# Side-chain replacements in a minibinder against a DUF86 protein

How does a binder cover a surface where aromatic and aliphatic side chains lie right beside lysine, arginine and glutamate? That is the problem posed by this largely helical site on a DUF86 domain-containing protein from the Parcubacteria group. All structures and binding outcomes here are computed, and none comes from an assay.

Target sequence: MKKSSSKRDYRDFLIDIAFSAEQAEKFIEGFTFESFSQDEKTKYAVIRALEIIGEAVKNVPQKFKNERKEIPWKDMADLRNELIHEYFGVNAKVVWKALKNDIPNIRDKMSKLLKELKINKLI

Starting design: QKIRTQDEIGEDYYLLYLADQIMRNVDKYENGGRDPKLKQKILSGIEHFFRLFNQMPNPSRELQRDAGELKEAYEELKAQ

Folding the sequences together gives this model.
Amino acid sequence: MKKSSSKRDYRDFLIDIAFSAEQAEKFIEGFTFESFSQDEKTKYAVIRALEIIGEAVKNVPQKFKNERKEIPWKDMADLRNELIHEYFGVNAKVVWKALKNDIPNIRDKMSKLLKELKINKLI
Amino acid sequence: QKIRTQDEIGEDYYLLYLADQIMRNVDKYENGGRDPKLKQKILSGIEHFFRLFNQMPNPSRELQRDAGELKEAYEELKAQ
Repeated sequence: MKKSSSKRDYRDFLIDIAFSAEQAEKFIEGFTFESFSQDEKTKYAVIRALEIIGEAVKNVPQKFKNERKEIPWKDMADLRNELIHEYFGVNAKVVWKALKNDIPNIRDKMSKLLKELKINKLI
Repeated sequence: QKIRTQDEIGEDYYLLYLADQIMRNVDKYENGGRDPKLKQKILSGIEHFFRLFNQMPNPSRELQRDAGELKEAYEELKAQ
């Protein structure tokens, strides 16, 4: 069942994005691509974190996104598309590249946004 | 204020992934020809999910919601 995504509740989606980006980075601390690609639980935990980011950003109002253009909203939305392959599902190398190239910027910008809005991530 | 270990958070995310994959298989089963092999895969997947879920000390609210949905799906499929 689809929950109403009223403008009043979008803060939860911002928290989801920020927390999942932070956790994705933490999940792979100390990993190489090779050890990551061989660790099924870590790989799928990361995949889920990226899917959550890509799903949650769709529920952030466009008006809000237009007011905060420094935040990489499109990169977040594109995460899900980058993870889906028609033939074999998710490629570990694609996931790893997103973690190294996209996630640090997303985490940084979202952390600053939540501080600016005085939103507590610990709920 | 709950403090979860990195391992607990990782397991929660992993189980969220499993739940999503099972739900996709339920949709495929219901929208397809109700393949008995797919039904058994769904039932086995749900049973595996709960073996792990029941061991979790601090499952997220999202994971608890998914667990409820999987339990409902399991009971419906078993009743067929």

This 80-residue minibinder meets the target mainly through its first helix. Each design is made from the running best, initially the starting sequence, and compared with it. Replacements always refer to the binder.

## p.Gln6Tyr/p.Leu16Phe

In helix 1, Gln6 rests against target Lys26 and Leu16 against target Arg48. Making both aromatic greatly reduces predicted binding. No reliable pose emerges, so although added bulk is a possible cause, neither replacement can be singled out.

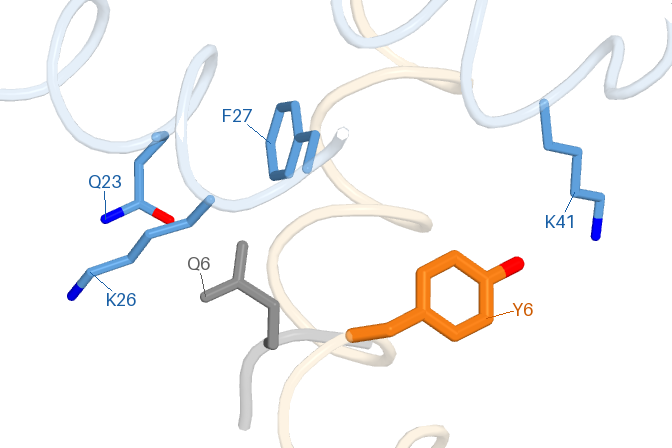
p.Gln6Tyr laid onto the earlier pose, with the old side chain gray, the new one orange and target Gln23, Lys26, Phe27 and Lys41 blue. Throughout, dashed lines are the polar contacts of just the one model drawn; the text counts only contacts that most of the models share.

## p.Arg4Lys/p.Tyr17His

Arg4, in a loop, grazes target Phe19, while Tyr17 in helix 1 lies against target Tyr44, Ile47 and Arg48. The pair is predicted to impair binding severely. The binder cannot be placed with confidence, leaving no contacts to explain why.

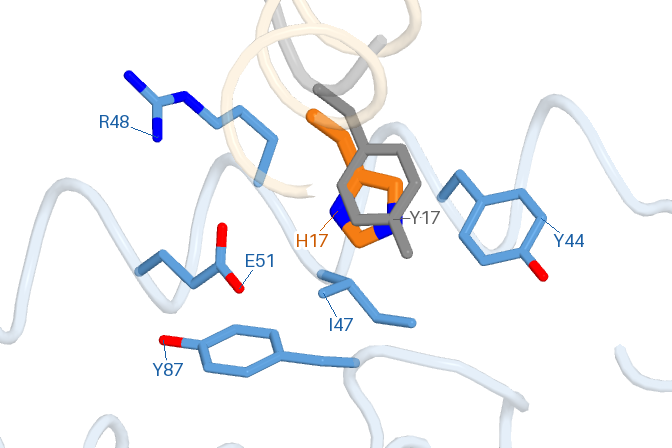
p.Tyr17His beside target Tyr44, Ile47 and Arg48.

## p.Glu11Tyr/p.Tyr13Thr/p.Asp20Gln

Along helix 1, Glu11 forms a salt bridge with target Lys41, and Asp20 sits near the like charge of target Glu51. Between them, Tyr13 hydrogen-bonds to target Ser20 and nestles among target Phe27, Ala45, Arg48, Ala49 and Ile52. Predicted binding is sharply reduced, with no dependable pose. Losing the tyrosine or the salt bridge could each contribute.

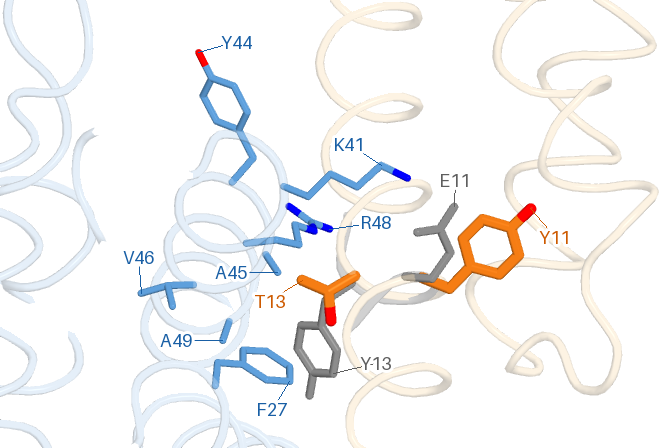
p.Glu11Tyr/p.Tyr13Thr laid onto the earlier pose, near target Phe27, Lys41, Ala45 and Arg48.

## p.Ile9Lys/p.Gly10Gln

Ile9 contacts target Phe19, Gln23 and Phe27, while its helix neighbour Gly10 hardly reaches target Phe27 and Ala45. Predicted binding is essentially unchanged, and the pair is not kept. Lys9 retains only target Phe19, whereas Gln10 meets target Phe27 and hydrogen-bonds to Thr42, so a gain may offset a loss.

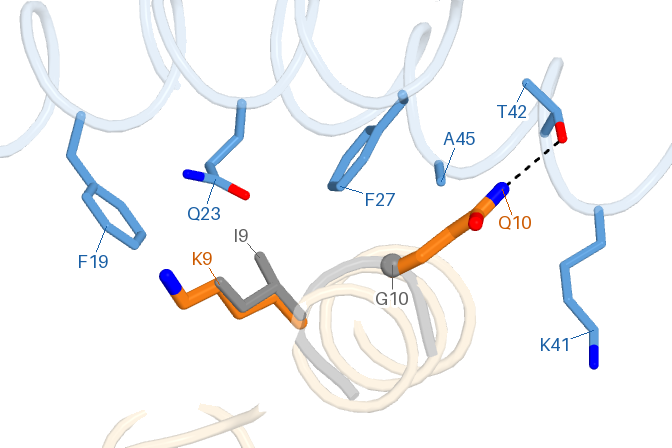
p.Ile9Lys/p.Gly10Gln with target Phe19, Gln23, Phe27 and Thr42.

## p.Gln6Glu

Gln6, lying against target Lys26, becomes an acid of similar shape. This is predicted to impair binding. Glu6 still touches the lysine but also sits near target Glu29, which probably repels it.

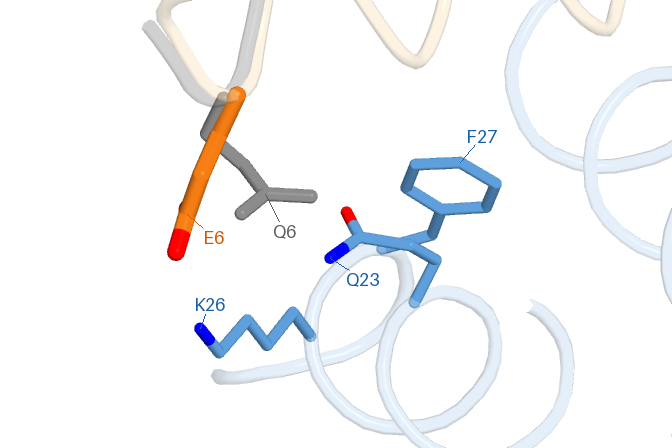
p.Gln6Glu near target Gln23, Lys26 and Phe27.

## p.Tyr13Leu

Tyr13, which reaches across the target's nonpolar patch to Ser20, is replaced on its own. Leucine greatly reduces predicted binding and yields no trustworthy pose. Hydrophobicity alone seems insufficient without the ring's reach, shape or hydroxyl.

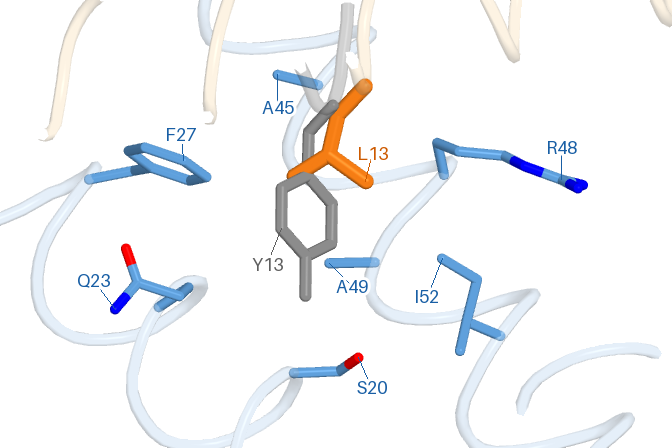
p.Tyr13Leu among target Ser20, Phe27, Ala45, Arg48 and Ile52.

## p.Tyr13Ala

The same tyrosine, with its broad packing and hydrogen bond to target Ser20, is cut back to a methyl group. Predicted binding is reduced. The binder adopts another pose, in which Ala13 touches only target Ala45. That rearrangement may be why alanine costs less than leucine.

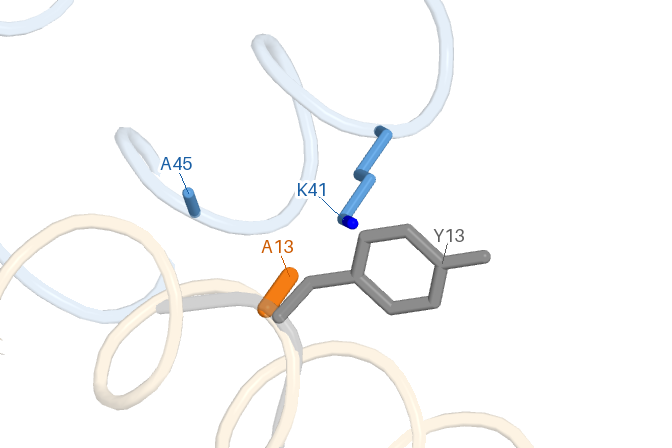
p.Tyr13Ala near target Lys41 and Ala45, with the old binder laid onto the new pose.

## p.Tyr14Glu

Tyr14, in helix 1, leans on target Lys41 and Tyr44. Glutamate here is predicted to impair binding. It touches both residues still, but the salt bridge from binder Glu11 to target Lys41 disappears. The ring may help hold that lysine in position.

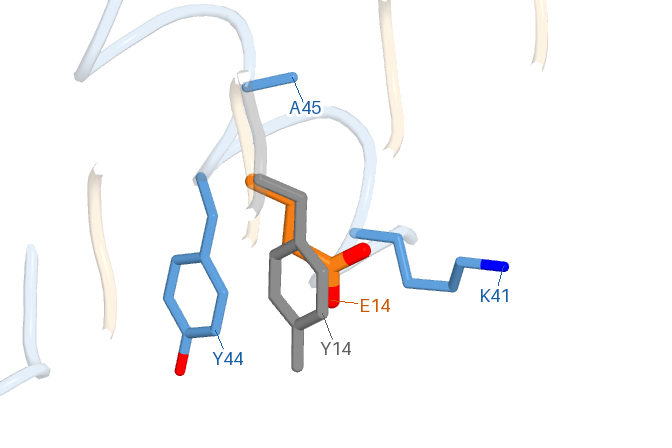
p.Tyr14Glu against target Lys41, Tyr44 and Ala45.

## p.Leu16Gln

Leu16, resting on target Arg48, gives way to an amide. Predicted binding stays about the same, so the running best stands. Gln16 keeps the contact and adds a hydrogen bond to the arginine. Lost packing elsewhere, of binder Tyr13 with target Ser20 and binder Tyr17 with target Arg48, may cancel that gain.

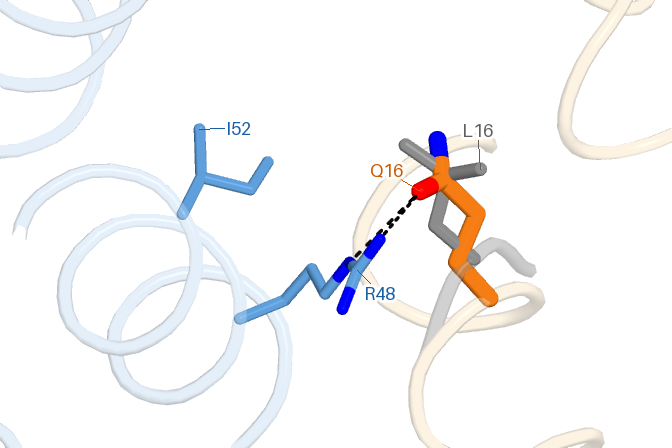
p.Leu16Gln beside target Arg48 and Ile52.

## p.Leu16Lys

Here a positive side chain replaces the leucine next to target Arg48. This leaves predicted binding roughly unchanged and is not carried forward. Lys16 still lies along the arginine, perhaps using its methylenes while keeping its charge clear.

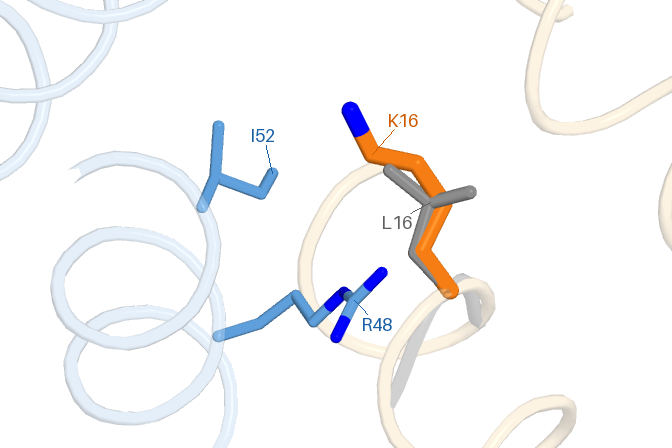
p.Leu16Lys beside target Arg48 and Ile52.

## p.Tyr17Gln

Tyr17 spans target Tyr44, Ile47 and Arg48. With glutamine, predicted binding is much the same, and the starting design remains the running best. Gln17 touches only target Tyr44, and binder Tyr13 loses its packing with target Ser20, but binder Arg24 is no longer close to the like-charged target Arg80. These effects may balance, or the ring may simply contribute little.

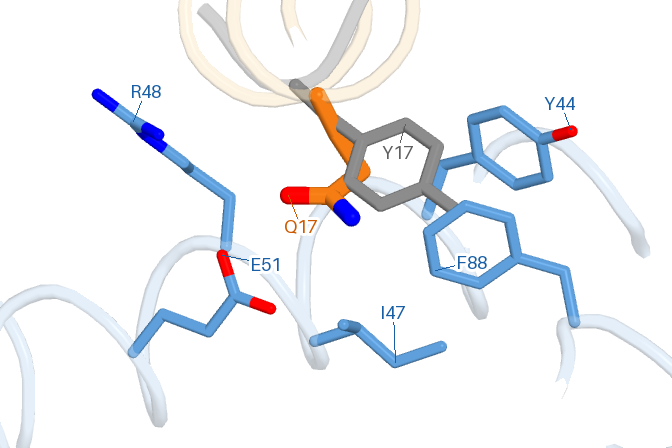
p.Tyr17Gln with target Tyr44, Ile47 and Arg48.

## p.Leu18Val/p.Asp20Asn/p.Ile46Leu

Leu18 in helix 1 and Ile46 in helix 2 make no lasting contact with the target, while Asp20 lies near target Glu51. Predicted binding is improved, and this design becomes the running best. Asn20 only brushes target Arg48 and Glu51, and the other two stay off the interface. Relief of charge repulsion is a plausible reason, though changes within the binder could also matter.

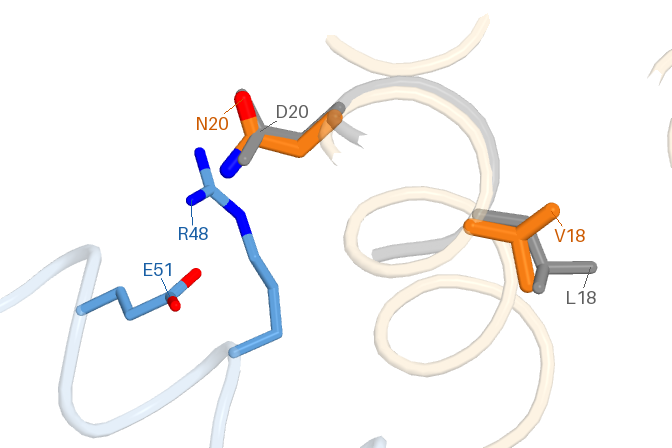
p.Leu18Val/p.Asp20Asn with target Arg48 and Glu51.

## p.Gly10Phe

Gly10, which only skims target Phe27 and Ala45, acquires a large aromatic side chain. The replacement is predicted to improve binding and joins the running best. Phe10 fits against target Phe27, Lys41, Thr42 and Ala45, probably filling space that glycine leaves empty, and it may also steady the helix. Meanwhile, binder Gln6 trades a hydrogen bond to the backbone of target Lys26 for one to target Gln23.

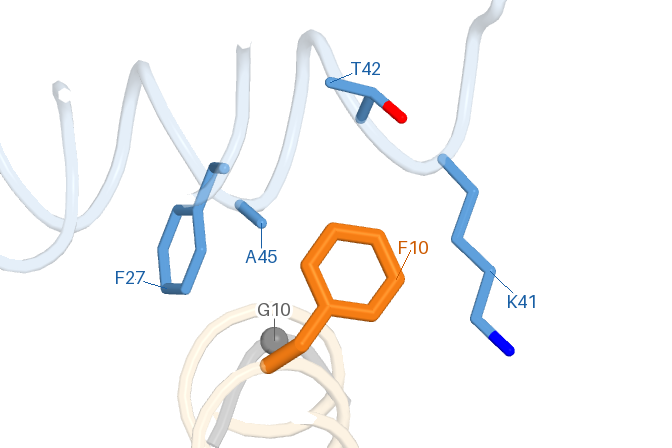
p.Gly10Phe among target Phe27, Lys41, Thr42 and Ala45.

## p.Tyr13Val/p.Tyr14Asp

Tyr13 now touches target Phe19 and Gln23 as well as its original partners, and Tyr14 still meets target Lys41 and Tyr44. Replacing both greatly reduces predicted binding, and no convincing pose remains. The shorter side chains presumably cannot cover the same surface, consistent with the earlier single replacements.

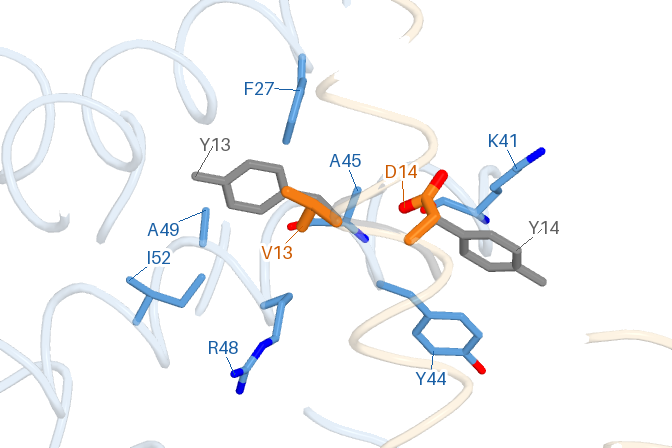
p.Tyr13Val/p.Tyr14Asp laid onto the earlier pose, near target Phe27, Lys41, Tyr44 and Arg48.

## p.Tyr14Gln

A neutral amide takes the place of Tyr14 against target Lys41 and Tyr44. Predicted binding is reduced. Like glutamate, Gln14 keeps both contacts while binder Glu11 loses its salt bridge to target Lys41. This suggests that the shared problem is the missing ring, more than the charge.

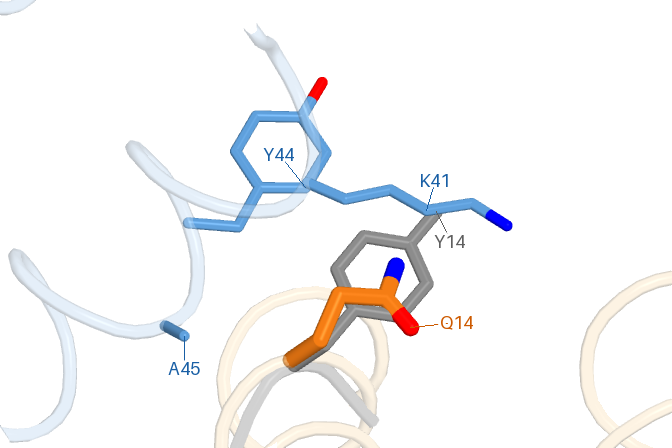
p.Tyr14Gln against target Lys41, Tyr44 and Ala45.

## p.Leu16Gln/p.Leu52Glu

Leu16 lies against target Arg48, and Leu52 in helix 2 has no persistent target contact. Together the replacements are predicted to improve binding, and both are kept. Gln16 again touches and hydrogen-bonds to the arginine, binder Glu52 stays off the interface, and binder Tyr13 loses its packing with target Gln23. Because p.Leu16Gln alone is neutral in the starting design, the gain may depend on Glu52 or on the intervening replacements. The contacts do not settle which.

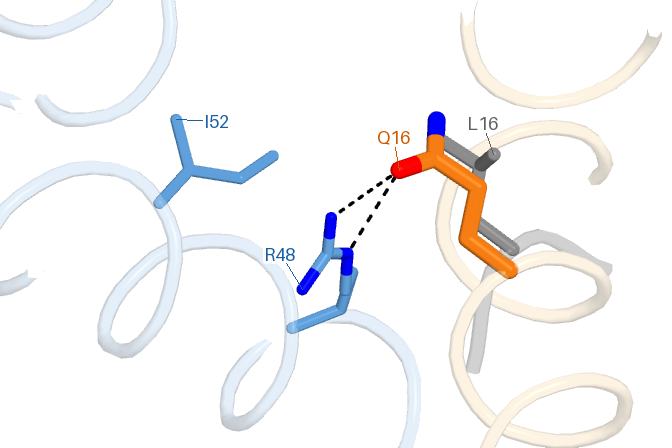
p.Leu16Gln with target Arg48 and Ile52.

## The final design: p.Gly10Phe/p.Leu16Gln/p.Leu18Val/p.Asp20Asn/p.Ile46Leu/p.Leu52Glu

This last design is the best overall, with a confidently modelled interface and greatly improved predicted binding relative to the start.

Final sequence: QKIRTQDEIFEDYYLQYVANQIMRNVDKYENGGRDPKLKQKILSGLEHFFREFNQMPNPSRELQRDAGELKEAYEELKAQ

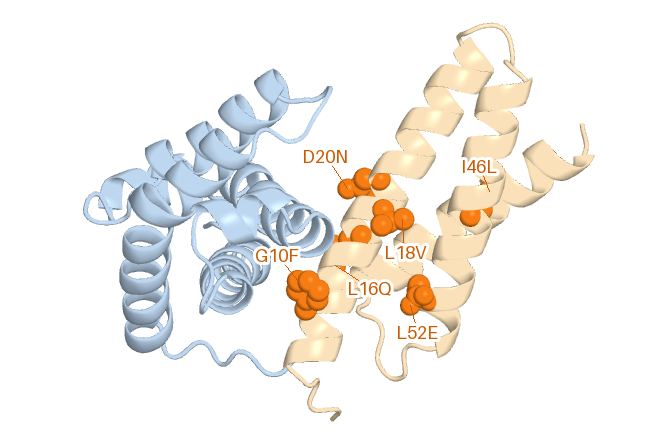
The whole final complex, with the target pale blue, the binder pale orange and side chains that differ from the start as orange spheres.

## What this target wants from a binder

The predictions favor a helix with three aromatic side chains at its core interface positions. Tyr13 covers the target's nonpolar patch and hydrogen-bonds to its Ser20, Phe10 fills the space by target Phe27 and Ala45, and Tyr14 appears to support the salt bridge from binder Glu11 to target Lys41. Binder Ile9 extends the nonpolar contact toward target Phe19.

The edges accept polar side chains. Binder position 16 tolerates leucine, lysine or glutamine, and position 17 tyrosine or glutamine. In the final model, further salt bridges join binder Arg24 to target Glu51 and binder Glu62, in helix 3, to target Arg48.

The predictions argue against smaller, nonaromatic residues at binder positions 13 and 14. They also favor neutral amides over acids near the target's glutamates, as seen directly at binder position 6 and more tentatively at position 20, which is never changed alone.